The target was a bacterial ferredoxin: MALVITSACIDVKDGACTKVCPVDCIYEGGRMFYIHPVECVECGLCETICPVDAIAYDDELTPEMLPFATINRDYFSDAVTRLGEPGGWSVETTTTLDHPTVSDWQANGQEKPQT

The starting binder was a nanobody, numbered sequentially along its chain: EVQLVESGGGVVQPGGSLRLSCAASGFTISDYDLYWYRQAAGIERELIASIIDDDLSAYVKSVKGRFTISRDNSENTMYLQMNSLRAEDTGLYYCAKSKNPSEPTRHGARRNIAYWGQGTLVTVSS

Here is the predicted structure of the unmutated complex.
Amino acid sequence: MALVITSACIDVKDGACTKVCPVDCIYEGGRMFYIHPVECVECGLCETICPVDAIAYDDELTPEMLPFATINRDYFSDAVTRLGEPGGWSVETTTTLDHPTVSDWQANGQEKPQT
Amino acid sequence: EVQLVESGGGVVQPGGSLRLSCAASGFTISDYDLYWYRQAAGIERELIASIIDDDLSAYVKSVKGRFTISRDNSENTMYLQMNSLRAEDTGLYYCAKSKNPSEPTRHGARRNIAYWGQGTLVTVSS
């Protein structure tokens, strides 16, 4: 089990989650951050601190969020960044790359905000 | 010599409150990330709260809304205010500090816990 960053992070990238992660398993892409599902120790600090509620447990995802479990995982695959399991964030893992689904994500920045 | 001394534990009924203190010496608490951990019998220590940088605080889900971490830099002391206590909160509570000083950017450095006190016991029972 792991935490998953979902679509609410896209084009927000607040960053508080990266500061509080005790194992540095949150990686910076172009439009959002991505959680490494193997490195995550499931402490949940990131979920509670995110100001836009973009982070959820992988077993508590809504149907709308479900694709993001795969998106977070596949970000590290040879198909996207080829990062594999880096063992924690470093400056050499920061990139402007995104998962293709995130790259193509609807850029309607004002769609459906919470009141 | 770095020291962390927890105090304020005790026996309390469910729904009650306690305030834990963590007196630090040998370092300046505002320069480091600070944490509270707890350990129930037979279980590994679990992280429950952190306070970093300019008092940015974070909590695990099981305590968010009930516990408040804070610090008083003039007293070099960190606190944990625990409200609405439950039986599952019973355990030995430790304060801890990061190995390295707080960094303004993440450079691949891991924020490992470098020091533990002896802990202060909290018992929530009827």

However plausible, the structures and binding effects described here were computed, not measured.

The first step gave the binder tyrosine in place of Ile52, which lay against target Lys19, and arginine in place of Ser57, which grazed target Ile49. With these edits, engagement was predicted to be roughly preserved. Tyr52 added contact with target Val20, to no evident benefit, and Arg57 stayed peripheral. The starting design remained the reference, the running best on which each step was built.

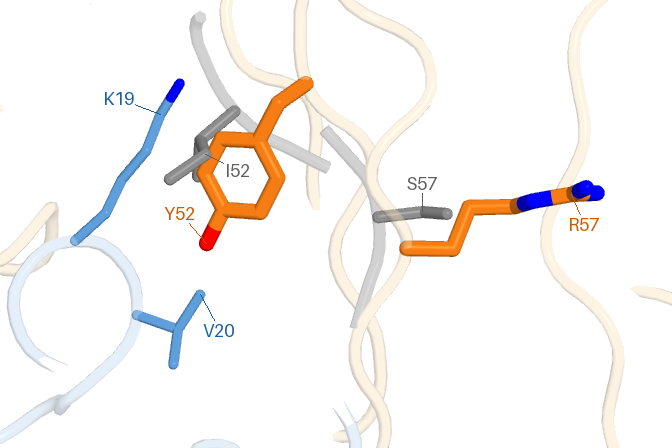
Tyrosine in place of Ile52 and arginine in place of Ser57 near target Lys19 and Val20, with old side chains gray, new ones orange and target residues blue. These views use one predicted model apiece and draw its polar contacts as dashes; a bond that most other predictions lack is treated as absent in the text.

The second step put asparagine in place of Gly108, which had no steady contact, and aspartate in place of Arg110, which brushed target Val23 and Asp24. Where these edits were made, predicted affinity held about level, and neither was kept. Asn108 rested on target Asp24, while Asp110 only skimmed target Pro22.

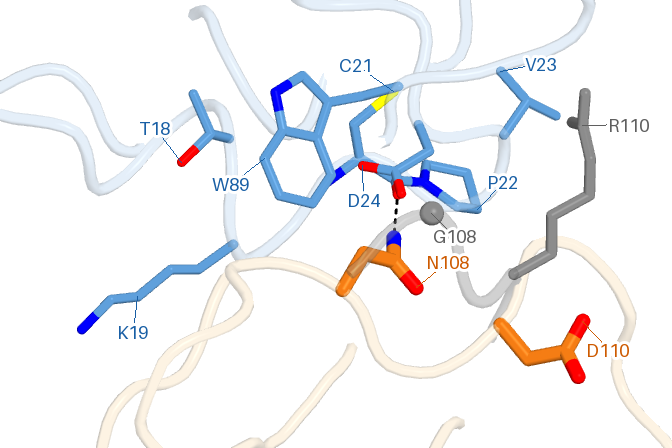
Asparagine in place of Gly108 and aspartate in place of Arg110, near target Pro22 and Asp24.

The third step put tyrosine in place of Ser57 and alanine in place of Arg110, revisiting the light contacts with target Ile49, Val23 and Asp24. The resulting sequence was predicted to bind more tightly and became the reference. Tyr57 stayed peripheral, but Ala110 met target Val20 and formed a backbone-to-backbone hydrogen bond with target Lys19. The binder shifted, its Asp33 gaining a salt bridge to that lysine and its Lys61 a backbone bond to target Cys43. Removing the long arginine may have let the loop approach more closely.

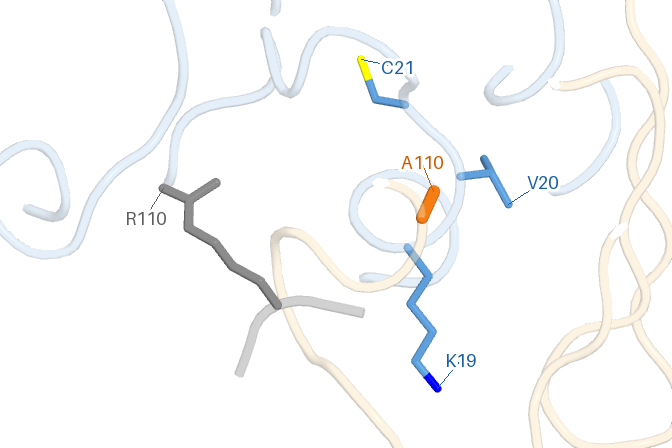
Alanine in place of Arg110 near target Lys19 and Val20, with the old binder overlaid on the new pose.

The fourth step put tryptophan in place of Asp33, the partner of target Lys19, and isoleucine in place of Ala58, which sat against target Leu45 and Ile49. This variant was dropped as a far weaker predicted binder. No reliable pose emerged, so a lost charge pair and crowding at position 58 were only possible explanations.

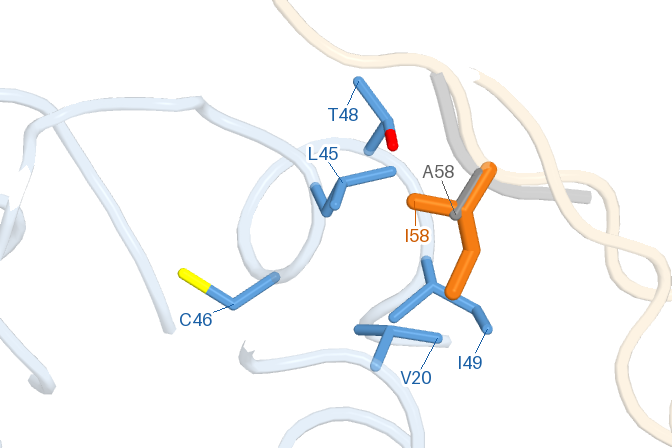
Isoleucine in place of Ala58, overlaid on the earlier pose near target Leu45 and Ile49.

The fifth step put leucine in place of Glu103, whose backbone bonded to target Lys19, and aspartate in place of Ala109, which touched the same lysine. The computed verdict was a large loss, and the reference stood. No dependable pose explained it, but moving an acid to another position beside the lysine was evidently not enough.

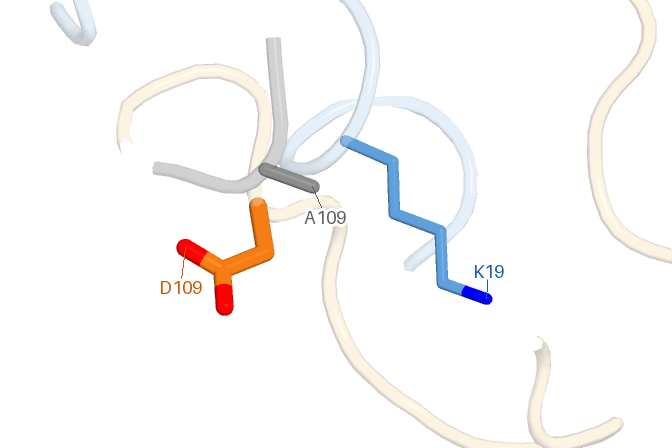
Aspartate in place of Ala109, overlaid on the earlier pose near target Lys19.

The sixth step put tyrosine in place of both Ala58, beside target Leu45 and Ile49, and Glu103, beside target Lys19. With both edits, engagement was expected to be severely impaired, and they were discarded. The binder could not be placed with confidence; an aromatic ring may not have fitted the space that Ala58 occupied.

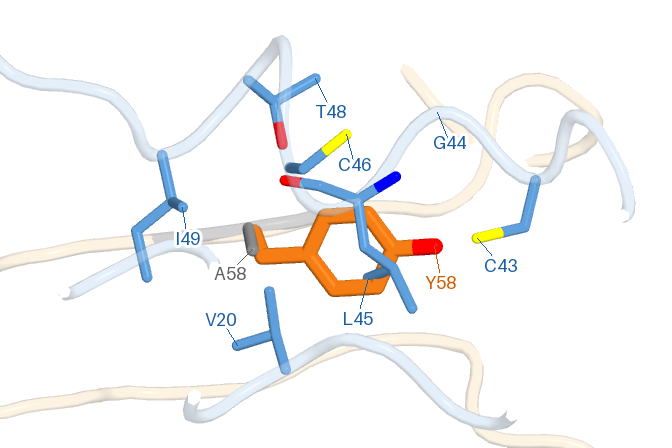
Tyrosine in place of Ala58, overlaid on the earlier pose near target Val20, Leu45 and Ile49.

The seventh step put alanine in place of Tyr57, which grazed target Thr48 and Ile49, and arginine in place of Thr105, which grazed target Asp14 and Lys19. Here predicted affinity climbed, giving a new reference. Ala57 remained marginal, whereas Arg105 lay along target Lys13 and hydrogen-bonded to its backbone despite their like charges. Binder Gly108 gained a backbone bond to target Thr18, suggesting a better-anchored CDR3, the nanobody's third binding loop.

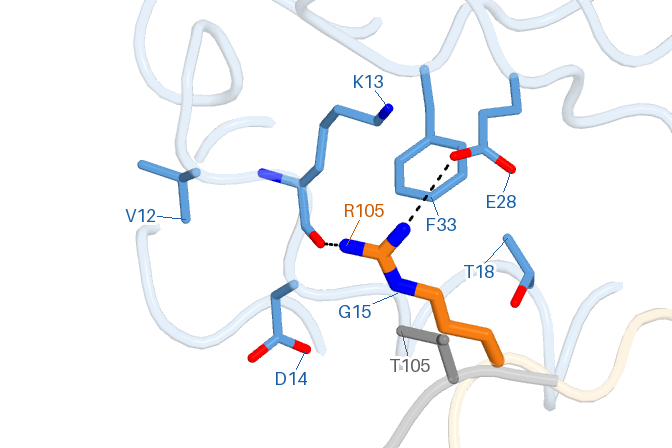
Arginine in place of Thr105, near target Lys13 and Asp14.

The eighth step put valine in place of Ile52, which contacted target Lys19, Val20 and Ile49, and arginine in place of His107, which lay against target Thr18 and Trp89 and hydrogen-bonded to Asp24 and the Ile26 backbone. This sequence was predicted to bind more loosely and was set aside. Both new residues made only glancing contact, and in a shifted pose binder Asp33 lost its salt bridge. Valine may have been too short, or arginine too long.

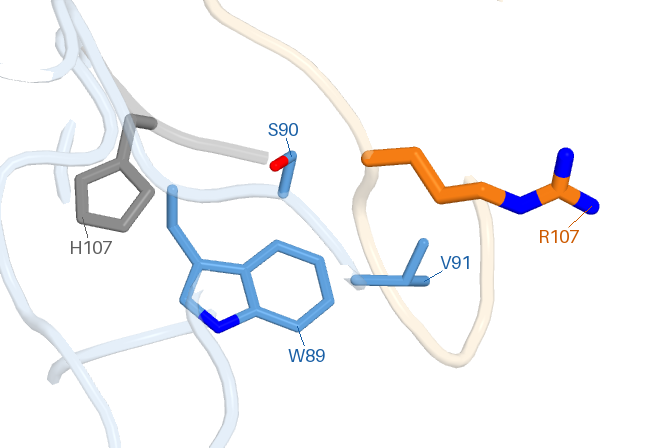
Arginine in place of His107 near target Trp89 and Ser90, with the old binder overlaid on the new pose.

The ninth step put serine in place of Tyr59, whose backbone bonded to target Thr48, and aspartate in place of Arg105, the partner of target Lys13. The variant was rejected, its modelled binding far worse. Both hydrogen bonds disappeared, as did the salt bridges from binder Asp33 and Asp53 to target Lys19. Aspartate lacks arginine's reach and hydrogen-bond donors, which plausibly contributed.

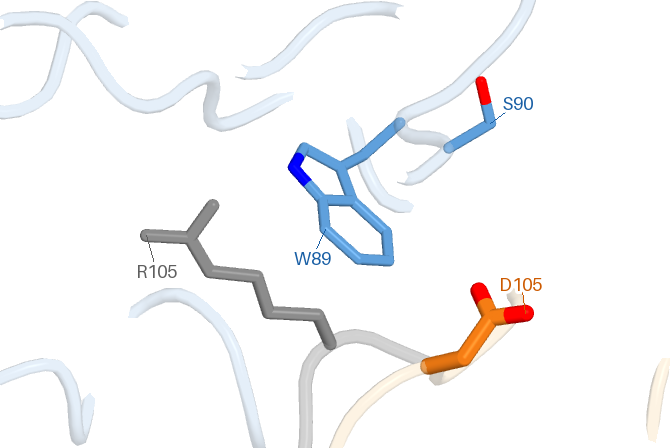
Aspartate in place of Arg105, with target Trp89 and Ser90 and the old binder overlaid on the new pose.

The tenth step put valine in place of Ile29, which had no steady contact, and glutamate in place of Asp53, which paired with target Lys19. The computed verdict was a gain, and both edits entered the reference. Glu53 kept the salt bridge and Val29 stayed off the target. The longer acid may have reached more comfortably, but the contacts did not explain the gain.

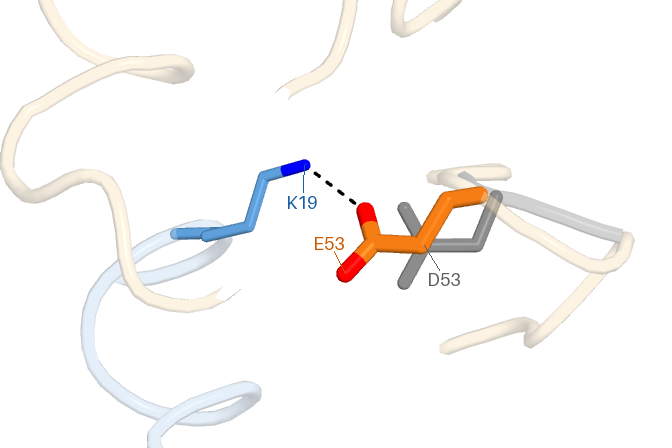
Glutamate in place of Asp53, near target Lys19.

The eleventh step retried valine in place of Ile52, now against target Lys19 and Ile49, with arginine in place of His107, against target Thr18, Asp24 and Trp89. With this pair, predicted engagement was greatly impaired, and the reference stood. The pose shifted, Val52 losing target Ile49 and Arg107 the bond to target Asp24. Opposite charge apparently could not substitute for histidine's fit.

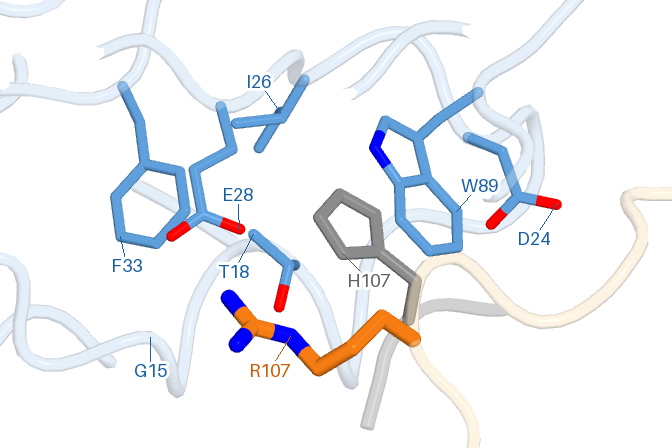
Arginine in place of His107, near target Thr18, Asp24 and Trp89.

The twelfth step combined valine in place of Ile52, the neighbor of target Lys19 and Ile49, with leucine in place of Pro104, which had no stable contact. Where these edits were made, predicted affinity fell, and neither was kept. Val52 traded target Ile49 for Val20, Leu104 found no partner, and the shifted binder lost both salt bridges to target Lys19. Isoleucine's extra carbon or proline's rigidity may have steadied the pose.

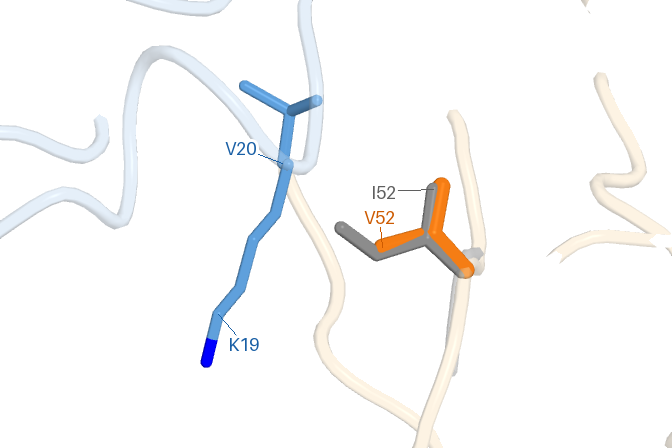
Valine in place of Ile52 near target Lys19 and Val20, with the old binder overlaid on the new pose.

The thirteenth step put arginine in place of His107, bonded to target Asp24, and leucine in place of Asn112, which had no lasting contact. The sequence was predicted to bind far more loosely and was discarded. Arg107 merely brushed target Trp89 and Ser90, Leu112 stayed unengaged, and both salt bridges to target Lys19 broke, perhaps because the binder moved.

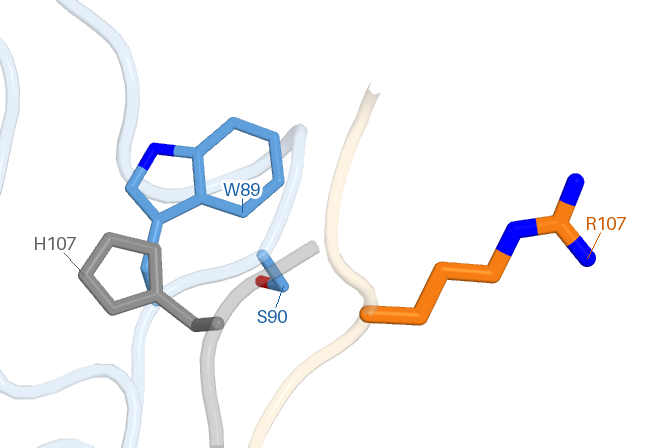
Arginine in place of His107 near target Trp89 and Ser90, with the old binder overlaid on the new pose.

The fourteenth step put arginine in place of His107, beside target Thr18, Asp24 and Trp89, and serine in place of Ala109, beside target Lys19. This variant was dropped for weaker predicted binding. Arg107 retained only the tryptophan and Ser109 scarcely reached the lysine, so either edit could have loosened the loop.

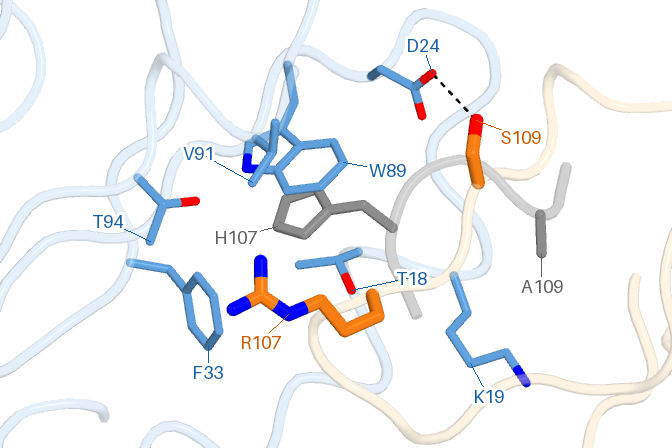
Arginine in place of His107 and serine in place of Ala109, near target Lys19, Asp24 and Trp89.

The fifteenth step paired arginine in place of His107, at that same site, with tyrosine in place of Ala114, which lacked steady contact. The computed verdict was a large loss, leaving the reference unchanged. Arg107 only grazed target Trp89, and Tyr114 gained nothing. In a shifted pose, binder Ala58 left target Ile49, suggesting that the disturbance spread beyond CDR3.

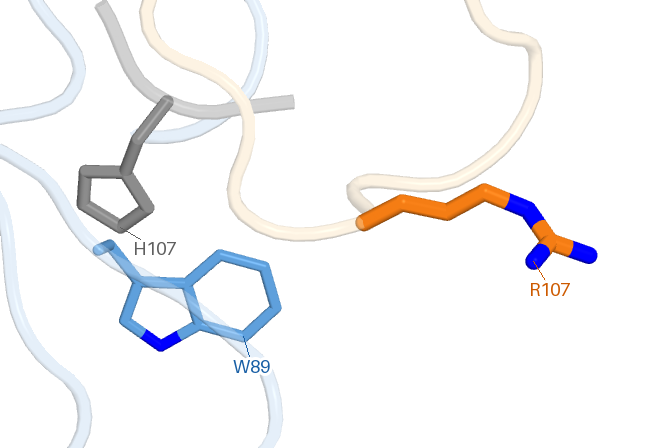
Arginine in place of His107 near target Trp89, with the old binder overlaid on the new pose.

The sixteenth step put serine in place of Glu103 and arginine in place of His107, residues hydrogen-bonded to target Lys19 and Asp24 respectively. With these edits, engagement was expected to be much impaired, and they were not retained. Both bonds vanished, along with the salt bridges to target Lys19, probably leaving the loop poorly anchored.

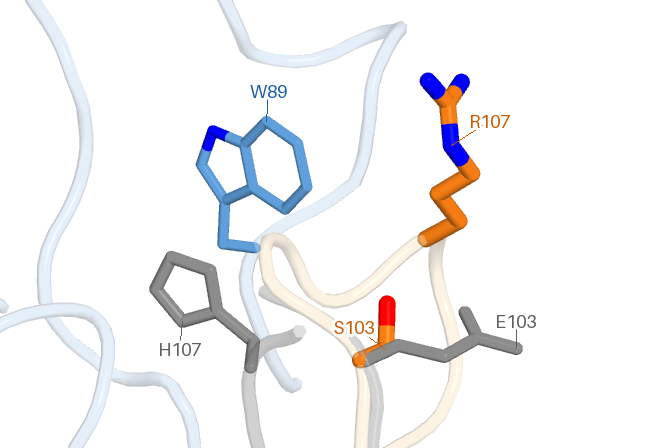
Serine in place of Glu103 and arginine in place of His107, with target Trp89 and the old binder overlaid on the new pose.

The seventeenth step put leucine in place of Ala58, nestled against target Val20, Leu45 and Ile49, and glutamine in place of Ala110, which held target Lys19 and Val20. Here predicted affinity fell steeply, and the reference stood. No trustworthy pose was obtained; either larger side chain might have prevented close approach.

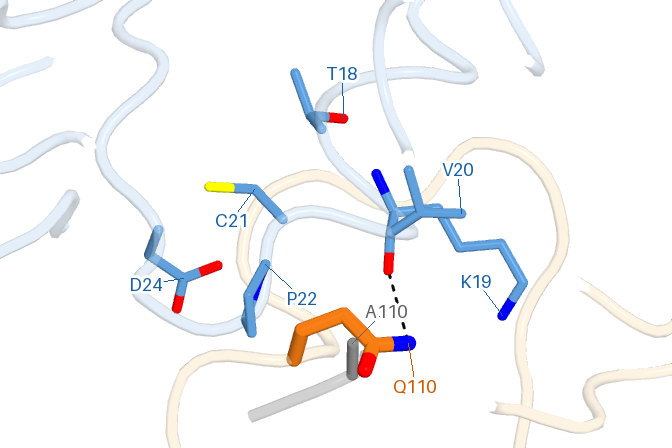
Glutamine in place of Ala110, near target Lys19 and Val20.

The best design was therefore that of the tenth step, carrying Val29, Glu53, Ala57, Arg105 and Ala110, with a confidently modelled interface and far better predicted binding than the start: EVQLVESGGGVVQPGGSLRLSCAASGFTVSDYDLYWYRQAAGIERELIASIIEDDLAAYVKSVKGRFTISRDNSENTMYLQMNSLRAEDTGLYYCAKSKNPSEPRRHGAARNIAYWGQGTLVTVSS

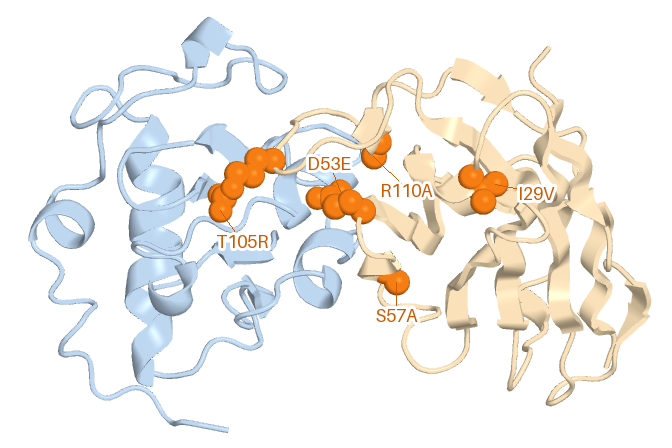
The final complex, with the target pale blue, the binder pale orange and side chains differing from the start as orange spheres.

Overall, the predictions favored a binder that surrounded target Lys19, with the acids Asp33 and Glu53 pairing with its charge and the nonpolar Ile52 and Ala109 lying against it. They favored small side chains where the binder came close: Ala58 on the hydrophobic patch of target Val20, Leu45 and Ile49, and Ala110 where the backbones met. In CDR3 they favored His107, fitted against target Thr18, Asp24 and Trp89, and a long hydrogen-bond donor at position 105, whose arginine reached the backbone of target Asp14 in the final model. Binder Lys61, Lys64 and Arg111 added salt bridges to target Glu60, Glu47 and Asp24 respectively. Because edits came in pairs, individual effects remained inferred, but the predictions consistently disfavored variants with bulk at position 58, valine at 52 or arginine at 107, and those that lost the salt bridges to target Lys19.